Mutating a nanobody against a sigma 54 modulation/S30EA-like ribosomal protein

The starting design was a 119-residue nanobody, numbered here sequentially along the chain: QVQLQESGGGLVQPGGSLRLSCAASGFTLDDSIMSWVRQAPGEGREWVSSIIVRRNRPYYADSVKGRFTIARDNVKNTLYLLMDSLKSDDTAVYYCARRSLLFPPEESWGQGTQVTVSS

Its target was a sigma 54 modulation/S30EA-like ribosomal protein from Comamonadaceae: MQVQVQTDDHIQGGESLIQWAQQEATTKLARFRDYLTRVEIFFSDTNAGKGGANDKRCVIEARPANHQPLSAQADASKVADAFAAALEKIMRVVGDDQERHRAKQGHETIRTPDGRVPGR

Computed backbone of the complex, before any changes:
Amino acid sequence: MQVQVQTDDHIQGGESLIQWAQQEATTKLARFRDYLTRVEIFFSDTNAGKGGANDKRCVIEARPANHQPLSAQADASKVADAFAAALEKIMRVVGDDQERHRAKQGHETIRTPDGRVPGR
Amino acid sequence: QVQLQESGGGLVQPGGSLRLSCAASGFTLDDSIMSWVRQAPGEGREWVSSIIVRRNRPYYADSVKGRFTIARDNVKNTLYLLMDSLKSDDTAVYYCARRSLLFPPEESWGQGTQVTVSS
Repeated sequence: MQVQVQTDDHIQGGESLIQWAQQEATTKLARFRDYLTRVEIFFSDTNAGKGGANDKRCVIEARPANHQPLSAQADASKVADAFAAALEKIMRVVGDDQERHRAKQGHETIRTPDGRVPGR
Repeated sequence: QVQLQESGGGLVQPGGSLRLSCAASGFTLDDSIMSWVRQAPGEGREWVSSIIVRRNRPYYADSVKGRFTIARDNVKNTLYLLMDSLKSDDTAVYYCARRSLLFPPEESWGQGTQVTVSS
């Protein structure tokens, strides 16, 4: 599972923010390491650095192997809070998606080896 | 309400090309992950390609990488799948699907268009 972090020009924190977010996401998403191939984290300032309430945005995109990508986002006044909230949401989104594919795969893979669905 | 309508399927020889279209209504593409998913006879659904529209960020299954291109036209609110070098294994019903970027995410599916690759 590869984890990448990007920031827009208005986000402060540089390499220490990138390294921290990579490490936190790797730790918190570790239970999905066999399900996800890639996680991308995007930090932005929705007010272009002018300030204001909830002007920090974190978007997390998660890529399962051979399944559609998943995404969640959150806004907060601090980058760390936006990240924590987005991370919590993406863990739920990925968990739900993983369960959906397990249930479908189990249901659909009980069929004959030639791909026919006998008796259905 | 969200609606997705696929078109452009048909019969084509191996090595041929097709362009599928998915006309979208009830939402703008920019707030979506748009996907193509196919289902061959007697098989489960197989993810083919997605685009995160706001980032113009395409993704492809390994089985189609280098042969298929996902594209969009925001003016027409239409998603495309450009399919080249078609093989018999590409024979399937192709579905357009939307997943909203908002939480909780919502999914919508089109009716499908048949693609048949036969000699």

Binder residues I33, W47, S50, I52 and Y59 gathered around the target loop containing P69. CDR2 also reached the acidic strand residues E40 and E61 of the target, while CDR3 lay against a helix at target K89 and V93. All structures and outcomes were computed, not measured, with each mutation judged from a predicted interface.

The first candidate carried S50F and R57K in CDR2. S50 had rested on target P69, and binder R57 had formed a salt bridge with target E40. Predicted binding strength seemed lower than for the starting design, which remained the reference. No reliable pose emerged, though a phenyl ring may have been too large beside the proline.

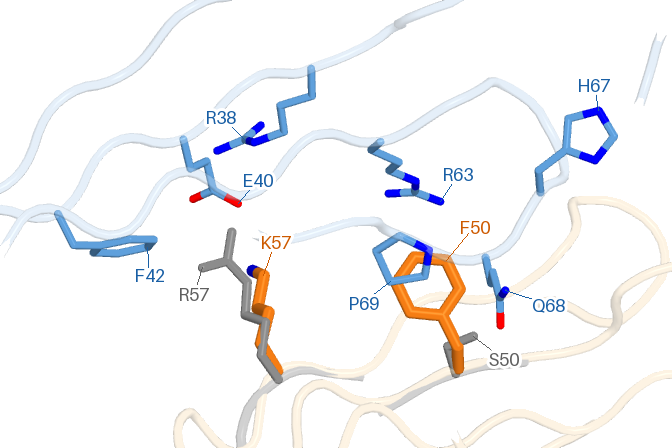
S50F and R57K overlaid on the earlier pose near target E40 and P69, with old side chains gray, new ones orange and target residues blue. In every panel, a dashed line is a polar contact in that particular model; the description keeps to bonds found in a majority of the models.

Next came I33V and R55Y. I33 had touched target P69 and L70, while R55 had lain against target F42 and paired with E61. In this model, the mutations appeared to leave the binder worse at binding. The candidate could not be placed with confidence, but tyrosine lacks the charge for that salt bridge, a plausible cost.

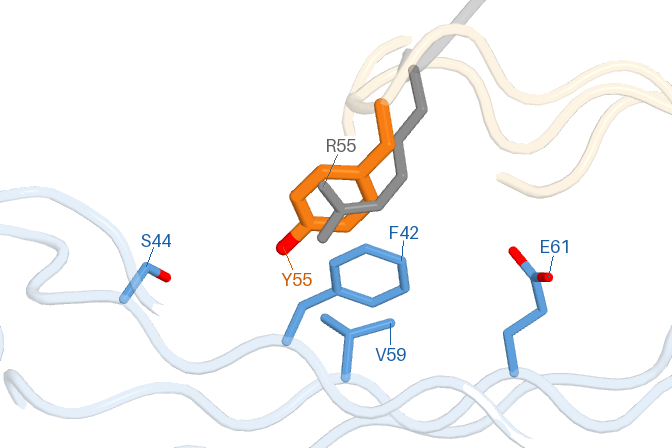
R55Y beside target F42, V59 and E61.

R57E and Y59E replaced the binder arginine paired with target E40 and the tyrosine lying on target R63 and P69. The predicted interaction suffered. The pose was uncertain, but two new carboxylates near target E40 and E61 would probably be repelled.

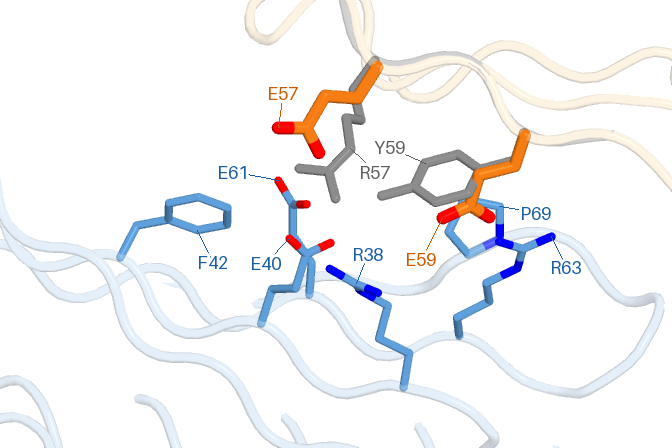
Y59E and R57E overlaid on the earlier pose near target E40, E61, R63 and P69.

I33L and R55W again changed the binder's contacts with target P69 and L70 and with F42 and E61. Computed binding strength fell below the reference. There was no dependable structure to inspect, although tryptophan, like tyrosine, would have left target E61 without its charged partner.

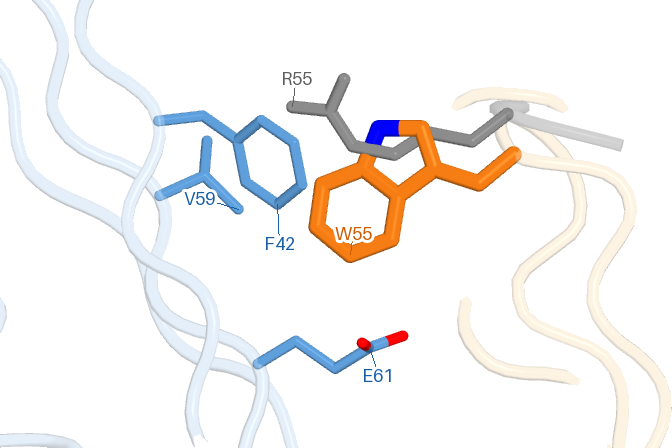
R55W beside target F42, V59 and E61.

Y59E was then paired with R99L in CDR3. Y59 had covered target R63 and P69, and R99 had sat near the like charge of target R100. The model made this candidate a poorer binder and gave it no settled pose. Losing the aromatic ring may have outweighed any relief of repulsion.

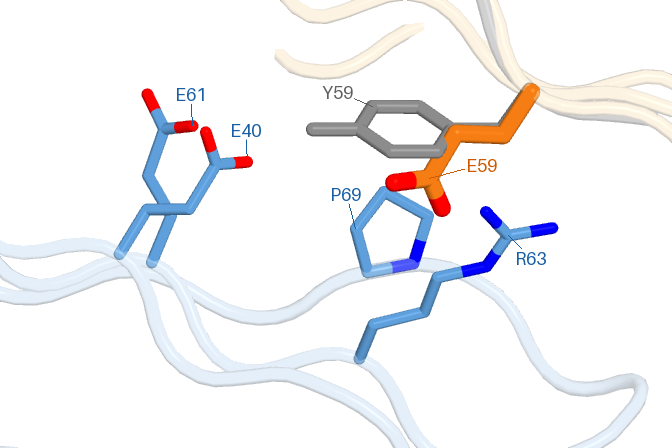
Y59E overlaid on the earlier pose near target E61, R63 and P69.

S32N, I33E and P105D came together. S32 had made no steady contact, I33 had touched target P69 and L70, and P105 had rested on target V93. The predicted interaction benefited, and this became the reference. N32 stayed free, E33 lay on target P69, and D105 sat near the like charge of target D96.

The pose also shifted. Binder Y59 gained a hydrogen bond to target E61, W47 reached target P69, and binder L101 bonded backbone to backbone with target Q73, while some packing was lost, including F103 on target K89. The new seating may explain the gain better than any single side chain.

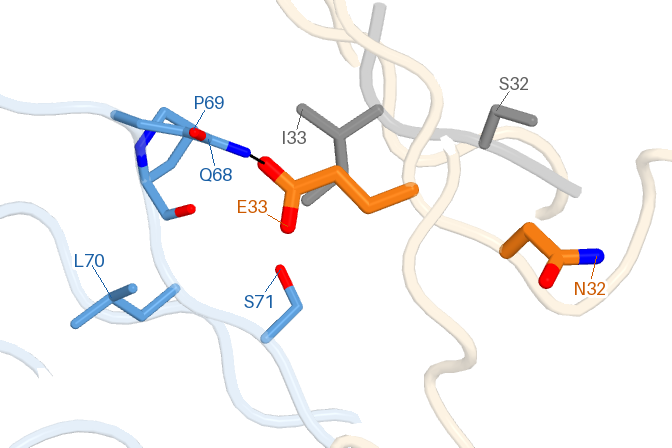
I33E and S32N near target Q68, P69, L70 and S71.

E33Q and D105G neutralized the binder acids on target P69 and near target D96. Predicted binding strength rose above the reference, and both were carried forward. Q33 still lay on target P69 and now hydrogen-bonded to its backbone and to target S71, while G105 made no steady contact. An amide can donate hydrogen bonds where a carboxylate cannot, though removing the repulsion at 105 may also have helped.

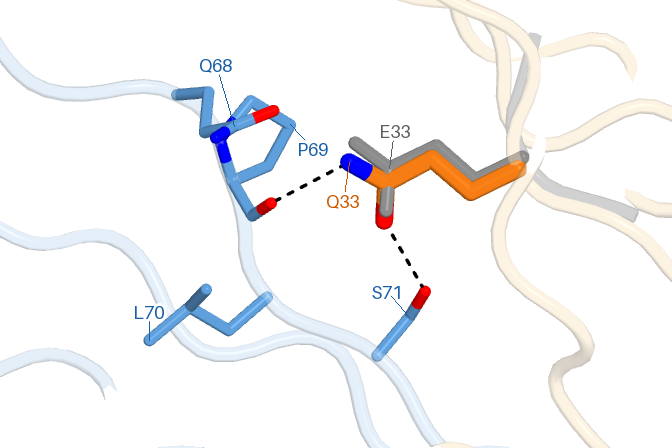
E33Q beside target P69, L70 and S71.

S50W and Y59W enlarged two binder residues that touched target P69, with Y59 also bonded to target E61. In this model, they left the binder far worse at binding. No clear pose was found. Two indoles may have overcrowded the loop, and the tyrosine hydroxyl was gone.

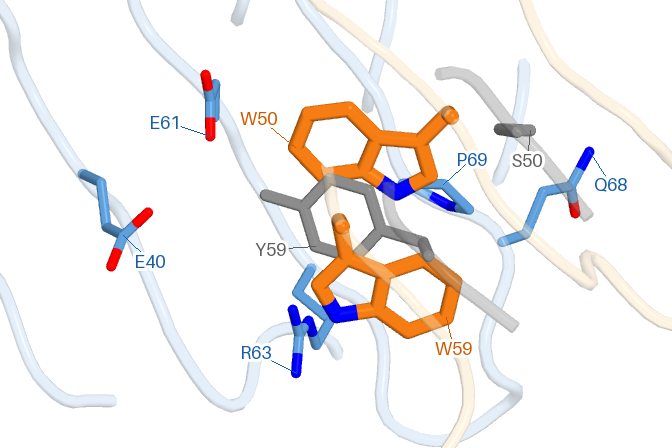
Y59W and S50W near target E61, R63 and P69.

L102F and F103S followed in CDR3. L102 had leaned on target Q73, with a backbone hydrogen bond to target K89, and F103 no longer had a steady partner. The modelled interaction suffered. F102 kept the leucine's contacts and added target A74 and D75, while S103 stayed free. The pose shifted, pairing binder D31 with target R57 but pulling binder P104 off target K89. That loss may have mattered, though the contacts gave no clear explanation.

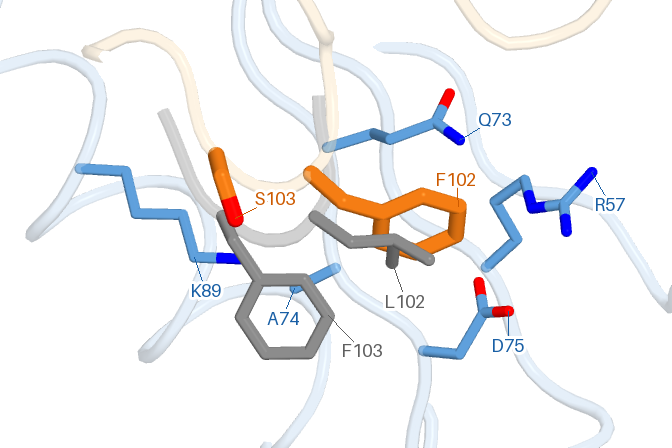
L102F and F103S near target Q73, A74, D75 and K89.

Q33I and L102D replaced the glutamine bonded to target P69 and S71 and the leucine on target Q73. Predicted binding strength was far lower than for the reference. The binder's placement was unreliable, but isoleucine cannot make the amide's hydrogen bonds, and aspartate offers little nonpolar surface, so either could have contributed.

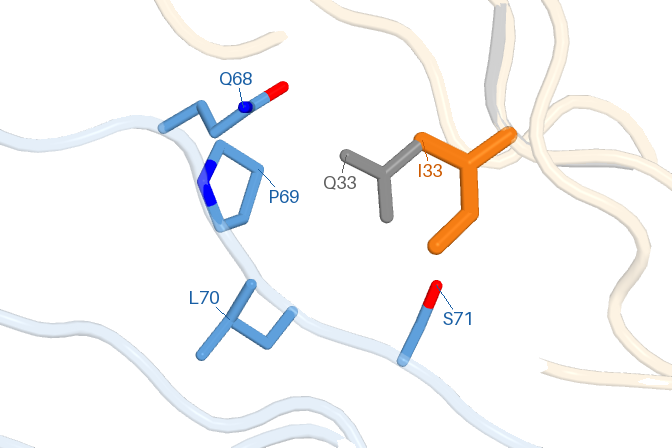
Q33I overlaid on the earlier pose near target P69, L70 and S71.

R54I and R99Q removed two binder arginines, the first pressed against target R57 and the second near target R100. In this model, the pair appeared to leave the binder better at binding, and the candidate became the reference. I54 only grazed target R57, V59 and Q73, and Q99 brushed target Q68. With so little new contact, relief of charge repulsion was the likely reason.

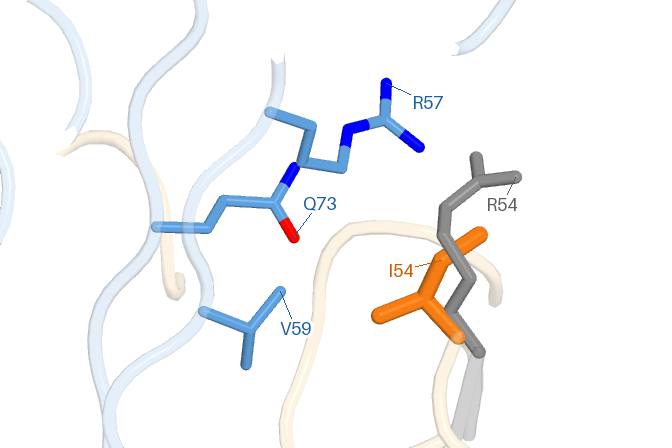
R54I beside target R57, V59 and Q73.

S35Y and I54W altered two light contacts, S35 with target Q68 and I54 with target R57, V59 and Q73. The predicted interaction suffered badly, and no trustworthy pose remained. A light contact may not have meant room for an aromatic ring, at one site or both.

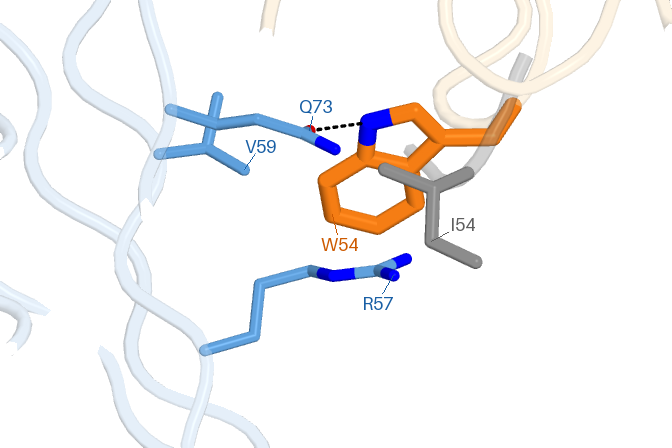
I54W beside target R57, V59 and Q73.

Q33I, Q99R and G105P restored three starting residues. Q33 had bonded to target P69 and S71, Q99 had brushed target Q68, and G105 had been free. Computed binding strength dropped far below the reference. The pose was unresolved, but lost hydrogen bonds and renewed repulsion from target R100 were both plausible causes.

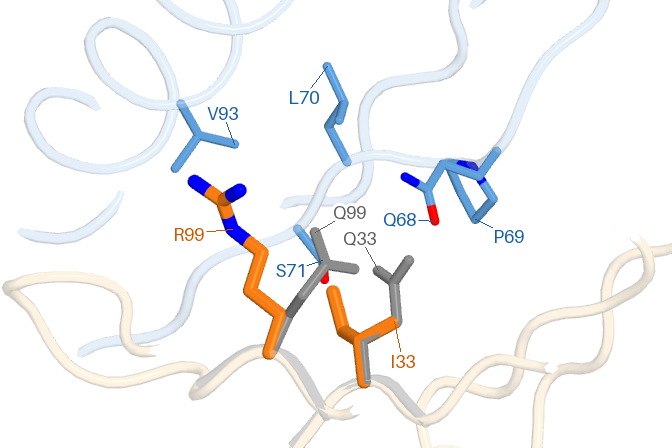
Q33I and Q99R overlaid on the earlier pose near target Q68, P69, S71 and V93.

Q33I and L102D were tried on the newer reference, where Q33 still bonded to target P69 and S71 and L102 lay on target Q73. The model rated the candidate far worse at binding. I33 scarcely reached target P69, whereas D102 kept the leucine's contacts and added a hydrogen bond to target Q73. This pointed toward the lost glutamine bonds, though partly burying an aspartate could also have been costly.

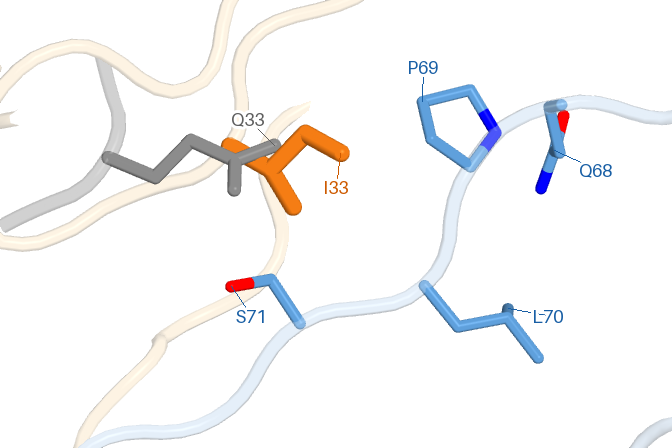
Q33I beside target Q68, P69, L70 and S71.

R55S, L102Y and P104E spanned CDR2 and CDR3. R55 had lain across target F42 and V59 and paired with target E61, L102 had met target Q73 and K89, and P104 had rested on target K89 and V93. The computed interaction suffered heavily. No convincing pose was available to separate the three effects. Serine would have given up both the packing and the salt bridge at 55, and the other two mutations may have unsettled CDR3 against the helix.

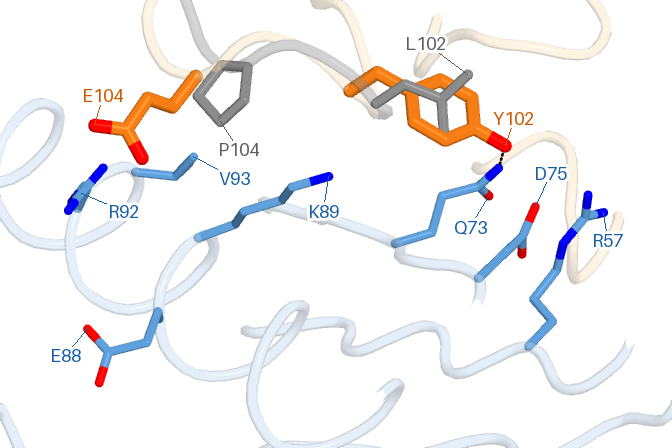
L102Y and P104E near target Q73, K89, R92 and V93.

Another candidate combined Q33I, L102D and E107I. Q33 had held target P69 and S71, L102 had met target Q73 and K89, and E107 had no steady partner. Predicted binding strength seemed far lower than for the reference. I33 lay against target L70 and S71, D102 again bonded to target Q73, I107 stayed free, and binder D31 paired with target R57. These contacts apparently could not replace what glutamine and leucine had supplied.

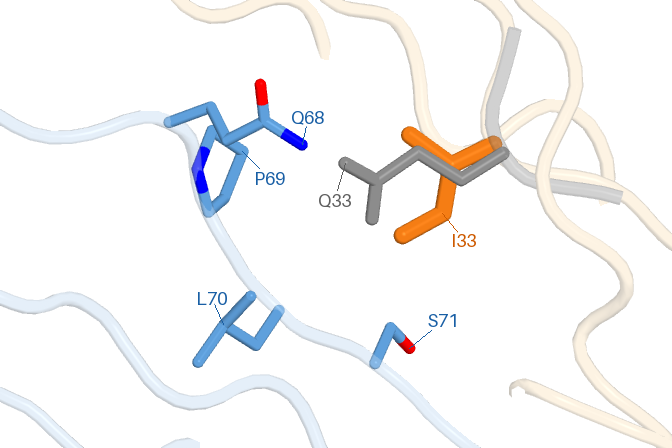
Q33I beside target P69, L70 and S71.

D31E and R55Y changed the binder aspartate hydrogen-bonded to target Q73 and the arginine spanning target F42, V59 and E61. In this model, they appeared to leave the binder far worse at binding. E31 found no steady partner, and Y55 kept the packing on target F42 and V59 but lost the salt bridge. As the pose shifted, binder Y59 settled against target E61 and Q99 bonded to target Q68, while binder I52 left target S71 and L101 left target A72. The lost salt bridge and the lost bond to target Q73 were the likeliest costs.

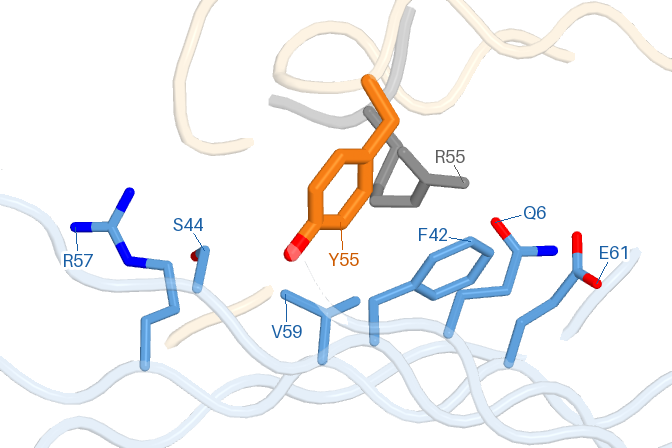
R55Y beside target F42, V59 and E61.

Q33T and L102F shortened the side chain bonded to target P69 and S71 and enlarged the one on target Q73. The predicted interaction suffered greatly, and the binder had no well-defined position. Threonine, though polar, may have been too short to make both of the glutamine's bonds. Phenylalanine at 102 had also appeared in an earlier weaker candidate, so it may have shared the blame.

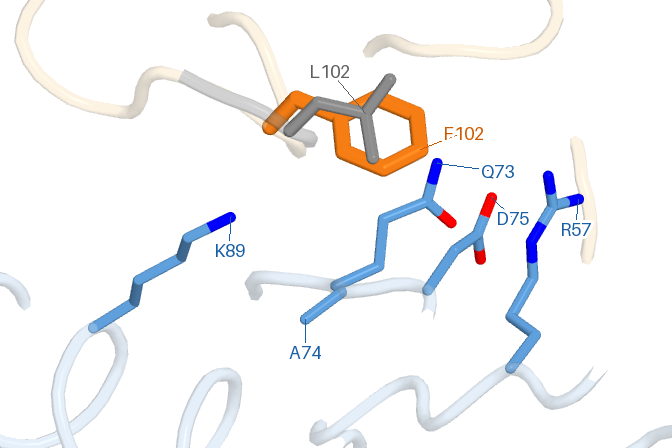
L102F beside target Q73, A74, D75 and K89.

The best design overall was the reference established by R54I and R99Q. It differed from the start by S32N, I33Q, R54I, R99Q and P105G, and was predicted to bind far better, although its modelled interface was only moderately confident.

Its sequence was: QVQLQESGGGLVQPGGSLRLSCAASGFTLDDNQMSWVRQAPGEGREWVSSIIVIRNRPYYADSVKGRFTIARDNVKNTLYLLMDSLKSDDTAVYYCARQSLLFPGEESWGQGTQVTVSS

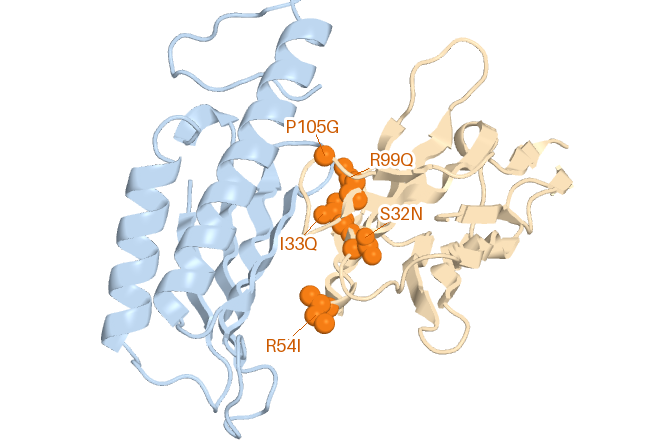
The whole final complex, with the target pale blue, the binder pale orange and the side chains that differ from the start as orange spheres.

For this target, the predictions favored a binder seated around the P69 loop and the neighboring strands. They preferred glutamine at binder position 33, able to hydrogen-bond to both the backbone of target P69 and target S71, with binder W47, a small S50 and Y59 enclosing the proline. In CDR2, they favored keeping arginines at 55 and 57 opposite target E61 and E40, supported by I52 packing and a Y59 hydrogen bond at target E61. Binder D31, L101 and L102 held target Q73, and P104 covered the helix at target K89 and V93. Uncharged residues were preferred at binder 54, 99 and 105, where earlier side chains had faced like charges at target R57, R100 and D96.

The predictions disfavored candidates with aromatic rings at binder 35, 50, 54 or 102, acids at 57, 59 or 102, or replacements for Q33 or R55. Every candidate carried more than one mutation, so these preferences at single positions remain inferences.